Designing a nanobody against a PTS EIIB domain

The target is a PTS EIIB type-2 domain-containing protein from Lacticaseibacillus, possibly represented by a single domain.

Target sequence: MQILTVCGAGVGTSLMEKMFAEQILSAAGINATVDNADITSATPDDYDIVLTTSTFADMLPASSATIIVQDNIMDRNALQTKLLAAVATVED

Starting nanobody: QVQLQESGGGLVQPGGSLRLSCAASGRISSRYVTSWFRQAPGKEREFVATASRDERRVFYADSVQGRFTVSRDNAKNTVYLQMNSLKPEDTAVYYCAIVIRPEKGNLEIYWGQGTQVTVSS

In silico complex, binder last:
């Protein structure tokens, strides 16, 4: 399971998203790799799931990855909801 | 448009059991996941369980592992949460959600209105 977090260039927000995603996955017992990138270097085709905001979701290259849009990254409950549901949809 | 209705909540003694139902209506694609969440008073909403349509991928929160089981009746478009060995800390409003992966665009989540579960001695 490969997950990418994407934010704007020069902003540490995707690292925070990565840390929250890792905490959520670990608490649920899910073994997954989470990487972070800015929008200019994002490679969504290398991933099963991409977590980003509405601003950057429209800028991503077309891919088969499941896209999660979460505009308030501090809303851990909303992130947990979307992330765990997306994991359940992967690879079927 | 998907509409969800939870039912089956109530008052139960510690050690008791309840089965929650989540009935879905409307147009639902074949690529969906059903999730259960709960929110206790004064606390943030927390994950309970997630299951794929074919139940091949099922995840439980550590706090409910071994006590709660997700199942479904596809003929009725209904998902169940069987809750056994209930504890006072399980007291919460329980929500079901259906998560849909559309062909194009982003994940869509549809929430139910919630059903109250109270576990008290």
């Amino acid at each position: 399971m490969q997950i990418l977090t994407v934010c704007g260039a020069g902003v540490g927000t995707s690292l925070m998203e990565k840390m929250f995603a890792e905490q959520i996955l670990s608490a649920a017992g899910i073994n997954a790799t989470v990487d972070n990138a800015d929008i200019t270097s994002a490679t969504p085709d290398d991933y099963d799931i991409v977590l980003t905001t509405s601003t950057f979701a429209d800028m991503l290259p077309a891919s088969s990855a499941t896209i999660i849009v979460q505009d308030n990254i501090m809303d851990r409950n909303a992130l947990q909801t979307k992330l765990l549901a997306a994991v359940a949809t992967v690879e079927d | 448009q998907v509409q969800l209705q939870e039912s089956g909540g109530g008052l139960v003694q510690p050690g008791g059991s309840l089965r929650l139902s989540c009935a879905a209506s409307g147009r639902i694609s074949s690529r969906y996941v059903t999730s259960w969440f709960r929110q206790a008073p004064g606390k943030e909403r927390e994950f309970v369980a997630t299951a794929s349509r074919d139940e091949r991928r099922v995840f439980y929160a550590d706090s409910v592992q071994g006590r709660f089981t997700v199942s479904r009746d596809n003929a009725k478009n209904t998902v169940y949460l069987q809750m056994n060995s209930l504890k006072p800390e399980d007291t919460a409003v329980y929500y079901c959600a259906i998560v849909i992966r559309p062909e194009k665009g982003n994940l869509e989540i549809y929430w139910g209105q919630g059903t109250q579960v109270t576990v008290s001695s």

The starting design, a 121-residue VHH, has no reliably predicted position on the target. All structures and binding effects here are a model's estimates, not measurements. Each mutant carries one nanobody replacement and is compared with the baseline, the best design so far. Residues are numbered sequentially along each chain, not by an antibody scheme.

1. Problem: What does N106M do in CDR3? Solution: It is predicted to be neutral, so Asn106 stays. The starting design offers no dependable contacts for comparison. Methionine lies against target Ala57, Ile67 and Val69, a sensible hydrophobic match that brings no evident advantage.

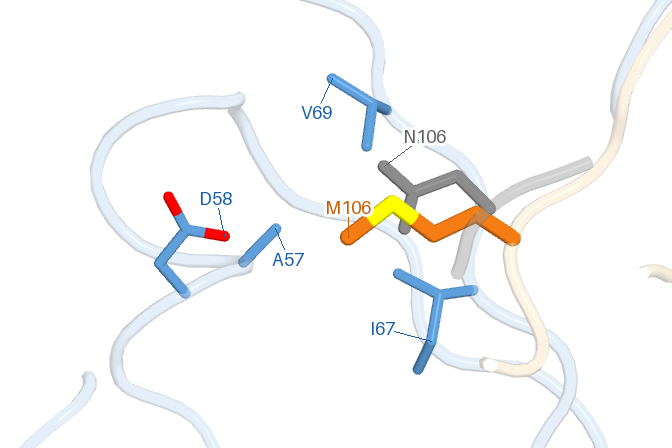
N106M beside target Ala57, Ile67 and Val69, with the old side chain gray, the new one orange and target residues blue. These views use one predicted model apiece and draw its polar contacts as dashes; the text follows the consensus of the predictions, so the two can differ.

2. Problem: How does L107D, also in CDR3, fare? Solution: It is favored by the calculation and becomes the baseline. Where leucine had no settled placement, aspartate rests against target Lys82. A negative charge near that lysine plausibly helps, although no salt bridge appears at this stage.

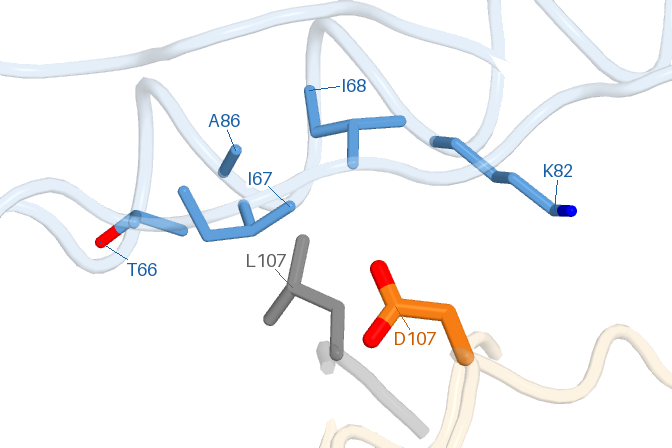
L107D with target Ile68 and Lys82.

3. Problem: What follows from R101F in CDR3? Solution: A large predicted gain, which is carried forward. Arginine's hydrogen bond to target Thr89 gives way to a ring nestled against target Thr66, Ala85, Ala86 and Thr89. Their small, methyl-bearing side chains probably suit a broad nonpolar partner. Binder Arg31 now hydrogen-bonds to target Thr66 and touches Thr89, and binder Val99 reaches target Lys82. Binder Arg45 and Arg57 lose their links to target Asn77 and the Val87 backbone, respectively.

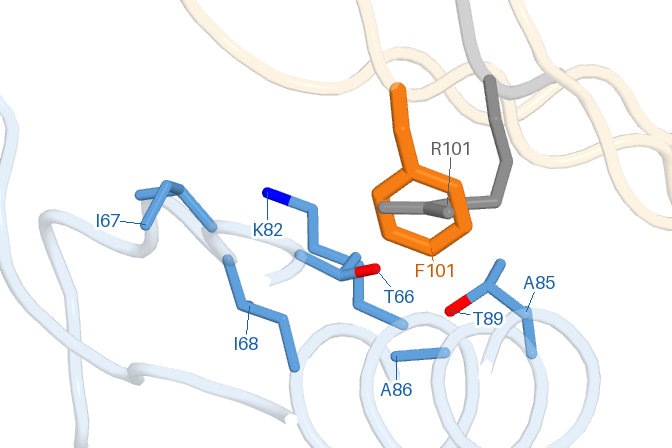
R101F among target Thr66, Ala85, Ala86 and Thr89.

4. Problem: Does F59I in CDR2 matter? Solution: The calculation finds little difference, and Phe59 remains. Isoleucine keeps target Val87 but trades Ala88 for Ile30, while binder Arg57 gains a salt bridge to target Asp92. Either hydrophobic side chain seems adequate here.

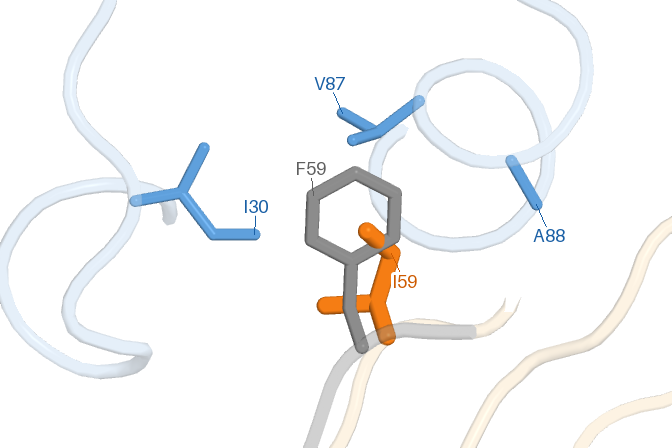
F59I near target Ile30, Val87 and Ala88.

5. Problem: What is the effect of I109L in CDR3? Solution: It is predicted to stabilize the complex and is adopted. Leucine retains target Ala78 and Thr81 but leaves Lys82, which now forms a salt bridge with binder Asp107. That pairing may outweigh this loss and those between binder Phe47 and target Ala28 and between binder Trp111 and target Thr81.

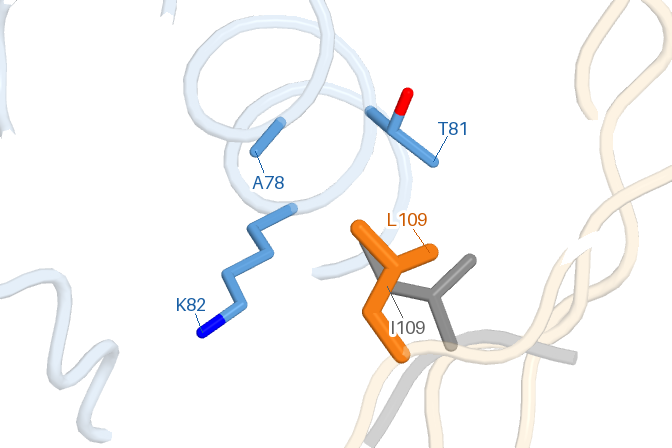
I109L beside target Ala78, Thr81 and Lys82.

6. Problem: How does R31P in CDR1 compare? Solution: It is predicted to impair binding, so Arg31 is kept. Proline has neither arginine's reach nor its hydrogen-bond donors, and the bond to target Thr66 and contact with Thr89 disappear. Binder Arg57 swaps a hydrogen bond to the target Val90 backbone for a salt bridge with target Glu91, apparently without making up the deficit.

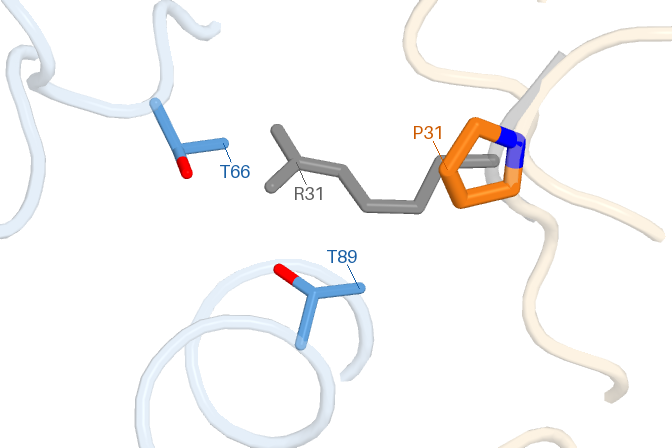
R31P with target Thr66 and Thr89.

7. Problem: What happens with T50R in CDR2? Solution: The result is a predicted loss, and Thr50 stays. Arginine keeps threonine's contact with target Leu84, adds a hydrogen bond to its backbone and reaches Ala88. However, binder Ser52 loses target Ala88, and binder Phe59 loses target Ile30 and Val87. The bulky, charged side chain probably displaces its neighbors from this nonpolar surface.

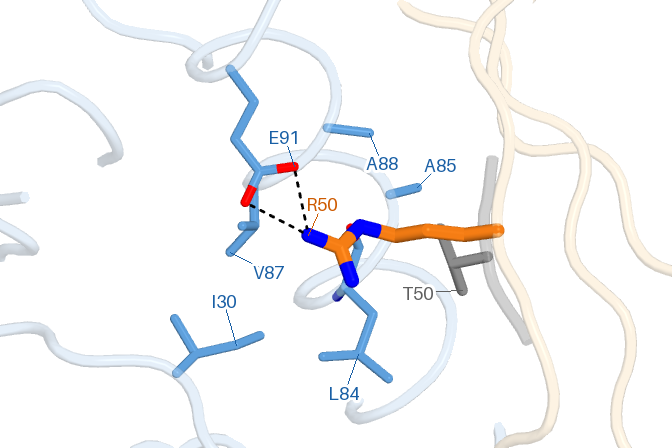
T50R near target Ile30, Leu84, Val87 and Ala88.

8. Problem: What does V33A do in CDR1? Solution: It is predicted to be advantageous and joins the baseline. Valine touches target Ala85 and Ala88, alanine only Ala85. Binder Arg31 switches from packing to hydrogen bonding at target Thr89, and binder Arg57 bonds to the target Val87 backbone. A smaller side chain may let the helix settle more comfortably.

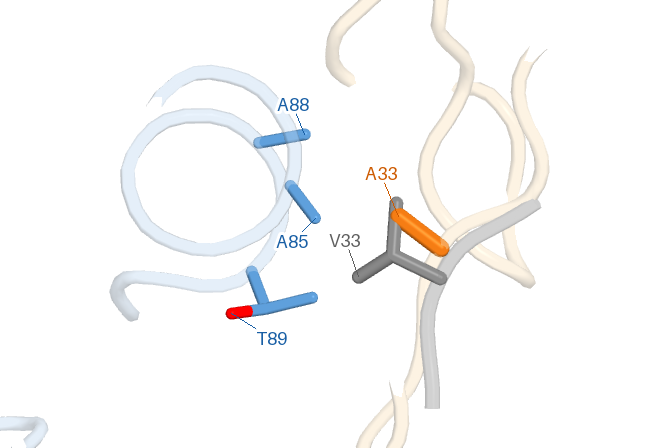
V33A facing target Ala85 and Ala88.

9. Problem: How does R57V in CDR2 fare? Solution: It is predicted to improve binding and is retained. Arginine's hydrogen bonds to the target backbone at Val87 and Val90 go, as does its salt bridge with Asp92. Valine keeps target Ala88 and lies against Glu91 and Asp92. Binder Ser52 now touches and hydrogen-bonds to target Asp92, while binder Arg31 returns from bonding to packing at target Thr89. Compact packing may be worth more here than a flexible arginine's polar links.

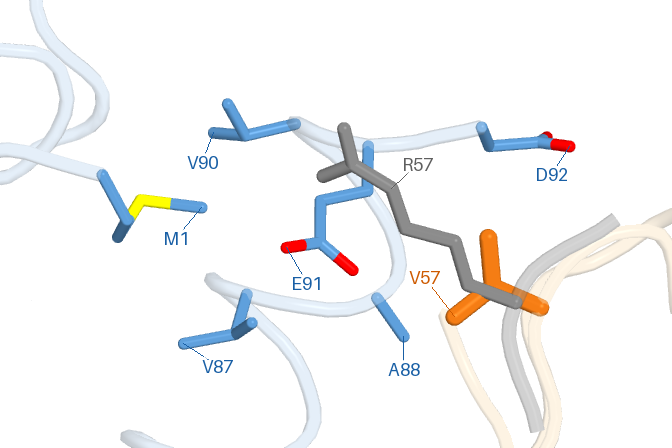
R57V near target Val87, Ala88, Val90, Glu91 and Asp92.

10. Problem: Does E55G in CDR2 change anything? Solution: It is predicted to be tolerated, without benefit, so Glu55 remains. Neither residue makes lasting contact with the target, which likely explains the indifference.

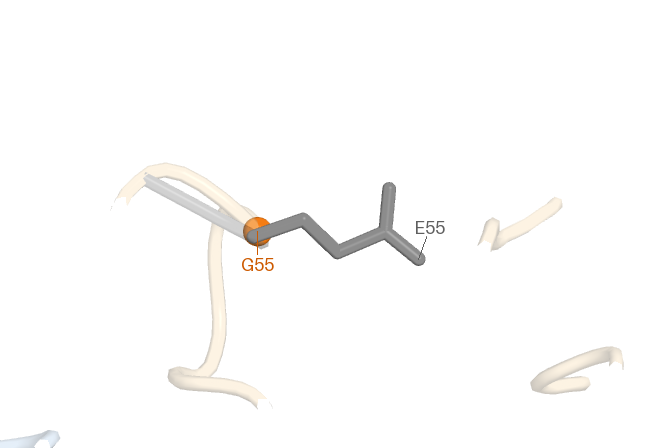
E55G, with no target residue close enough to draw.

11. Problem: What comes of S35N in CDR1? Solution: It is disfavored by the calculation and dropped. Serine only grazes target Thr81, whereas asparagine presses against it. The contacts alone do not explain the loss, though burying an amide without a bonding partner could be costly.

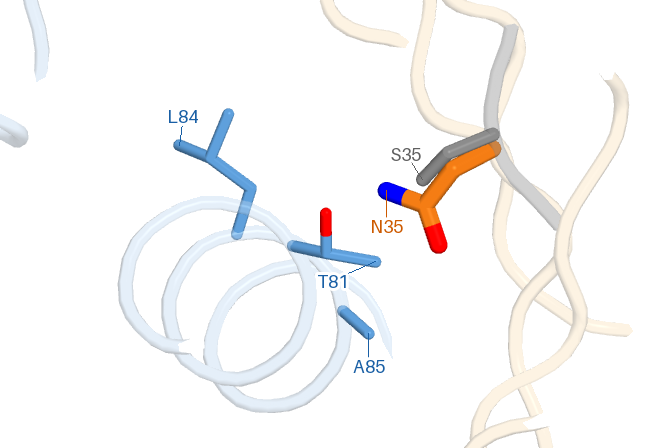
S35N beside target Thr81 and Leu84.

12. Problem: What does F101P do in CDR3? Solution: It is predicted to be severely damaging, so Phe101 stays. Proline holds none of the ring's contacts with target Thr66, Ala85, Ala86 and Thr89. Binder Arg31 also loses target Thr66 and Thr89, and binder Asp107 loses target Ile68. The ring seems to support neighboring interactions as well as its own.

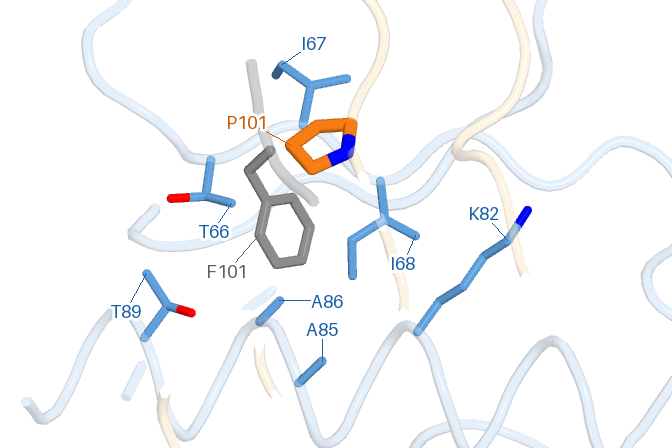
F101P among target Thr66, Ala85, Ala86 and Thr89.

13. Problem: How does V99L in CDR3 compare? Solution: It is predicted to destabilize the complex strongly and is set aside. Leucine keeps valine's contacts with target Lys82 and Ala85, but both it and binder Leu109 lose target Thr81. Both side chains are hydrophobic, so shape is the likely issue: the shorter, beta-branched valine may fit the helix more snugly.

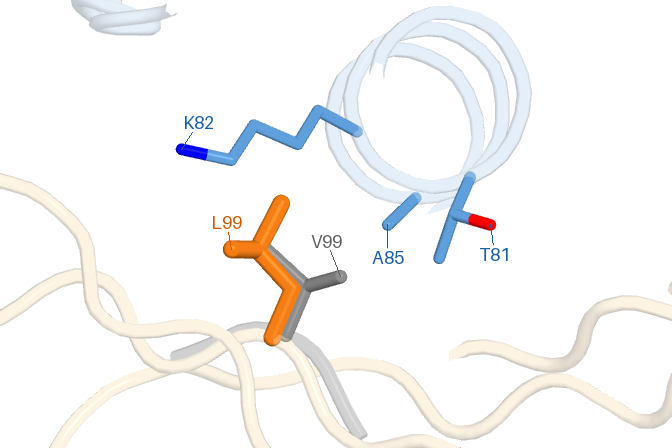
V99L against target Thr81, Lys82 and Ala85.

14. Problem: What is the effect of F101N in CDR3? Solution: The calculation shows a large loss, and the baseline stands. Asparagine makes no persistent contact where phenylalanine covered the threonine and alanine patch. Binder Arg31 again loses target Thr66 and Thr89, and binder Val99 loses target Lys82. New contacts from binder Pro102 to target Ala85 and Thr89, and from binder Phe47 to target Ala28, do not compensate. Together with the arginine and proline results, this suggests a need for a large nonpolar side chain.

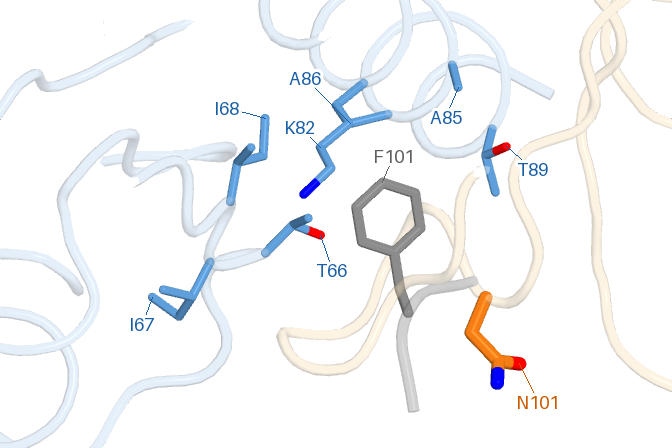
F101N with target Thr66, Ala85, Ala86 and Thr89.

15. Problem: What follows from D54N in CDR2? Solution: Predicted binding is essentially unchanged, and Asp54 is kept. Aspartate sits near the similarly charged target Asp92, while asparagine hydrogen-bonds to it. This looks helpful, but water may weaken both interactions at the end of the target chain.

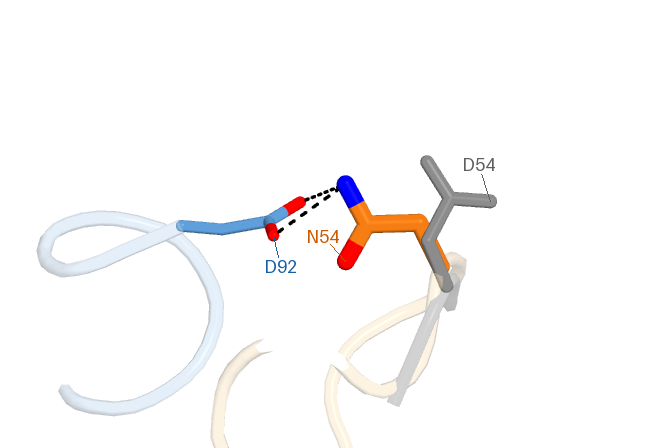
D54N beside target Asp92.

16. Problem: Does Y32F in CDR1 matter? Solution: The calculation rates it about equal, so Tyr32 stays. Either ring only brushes target Thr89, and the hydroxyl appears to contribute little.

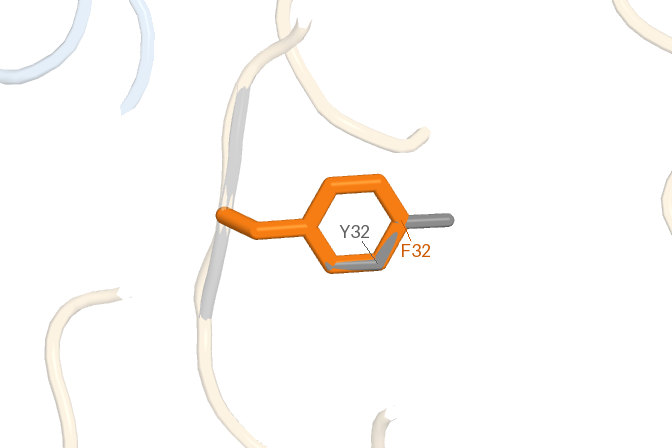
Y32F, with no target residue near enough to be shown.

The best design overall is mutant 9, combining V33A, R57V, R101F, L107D and I109L. The calculation favors it far above the start and places it confidently on the target.

Final nanobody: QVQLQESGGGLVQPGGSLRLSCAASGRISSRYATSWFRQAPGKEREFVATASRDERVVFYADSVQGRFTVSRDNAKNTVYLQMNSLKPEDTAVYYCAIVIFPEKGNDELYWGQGTQVTVSS

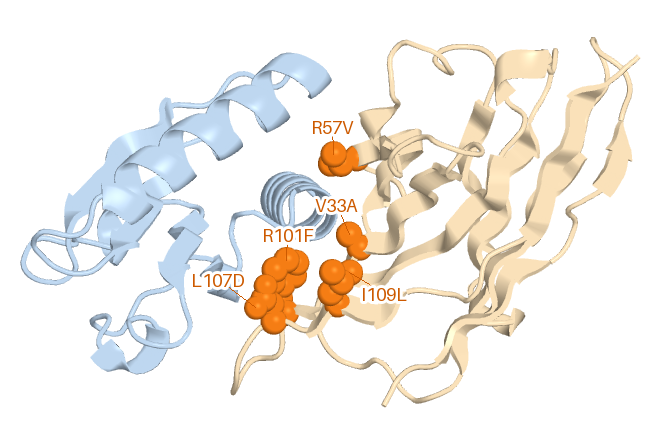
The final complex, with the target pale blue, the binder pale orange and side chains differing from the start as orange spheres.

What this target wants, according to the predictions, is close, mostly nonpolar packing along its helix around Asn77 to Glu91 and the neighboring Thr66 to Val69 strand. They favor a large hydrophobic ring at binder position 101, valine at 99 and leucine at 109, with compact side chains at 33, 35, 50 and 57. Position 59 accepts phenylalanine or isoleucine. Framework Phe37 and Phe47, never replaced here, cover the target helix from Asn77 to Leu84.

The favored polar links are binder Arg31 to target Thr66, binder Ser52 to target Asp92, and binder Asp107 to target Lys82 and the Val69 backbone. The predictions argue against proline at 31, against proline, asparagine or arginine at 101, and against extra bulk at 33, 35, 50 or 99. The replacements tried at 32, 54, 55 and 106 offer no computed advantage.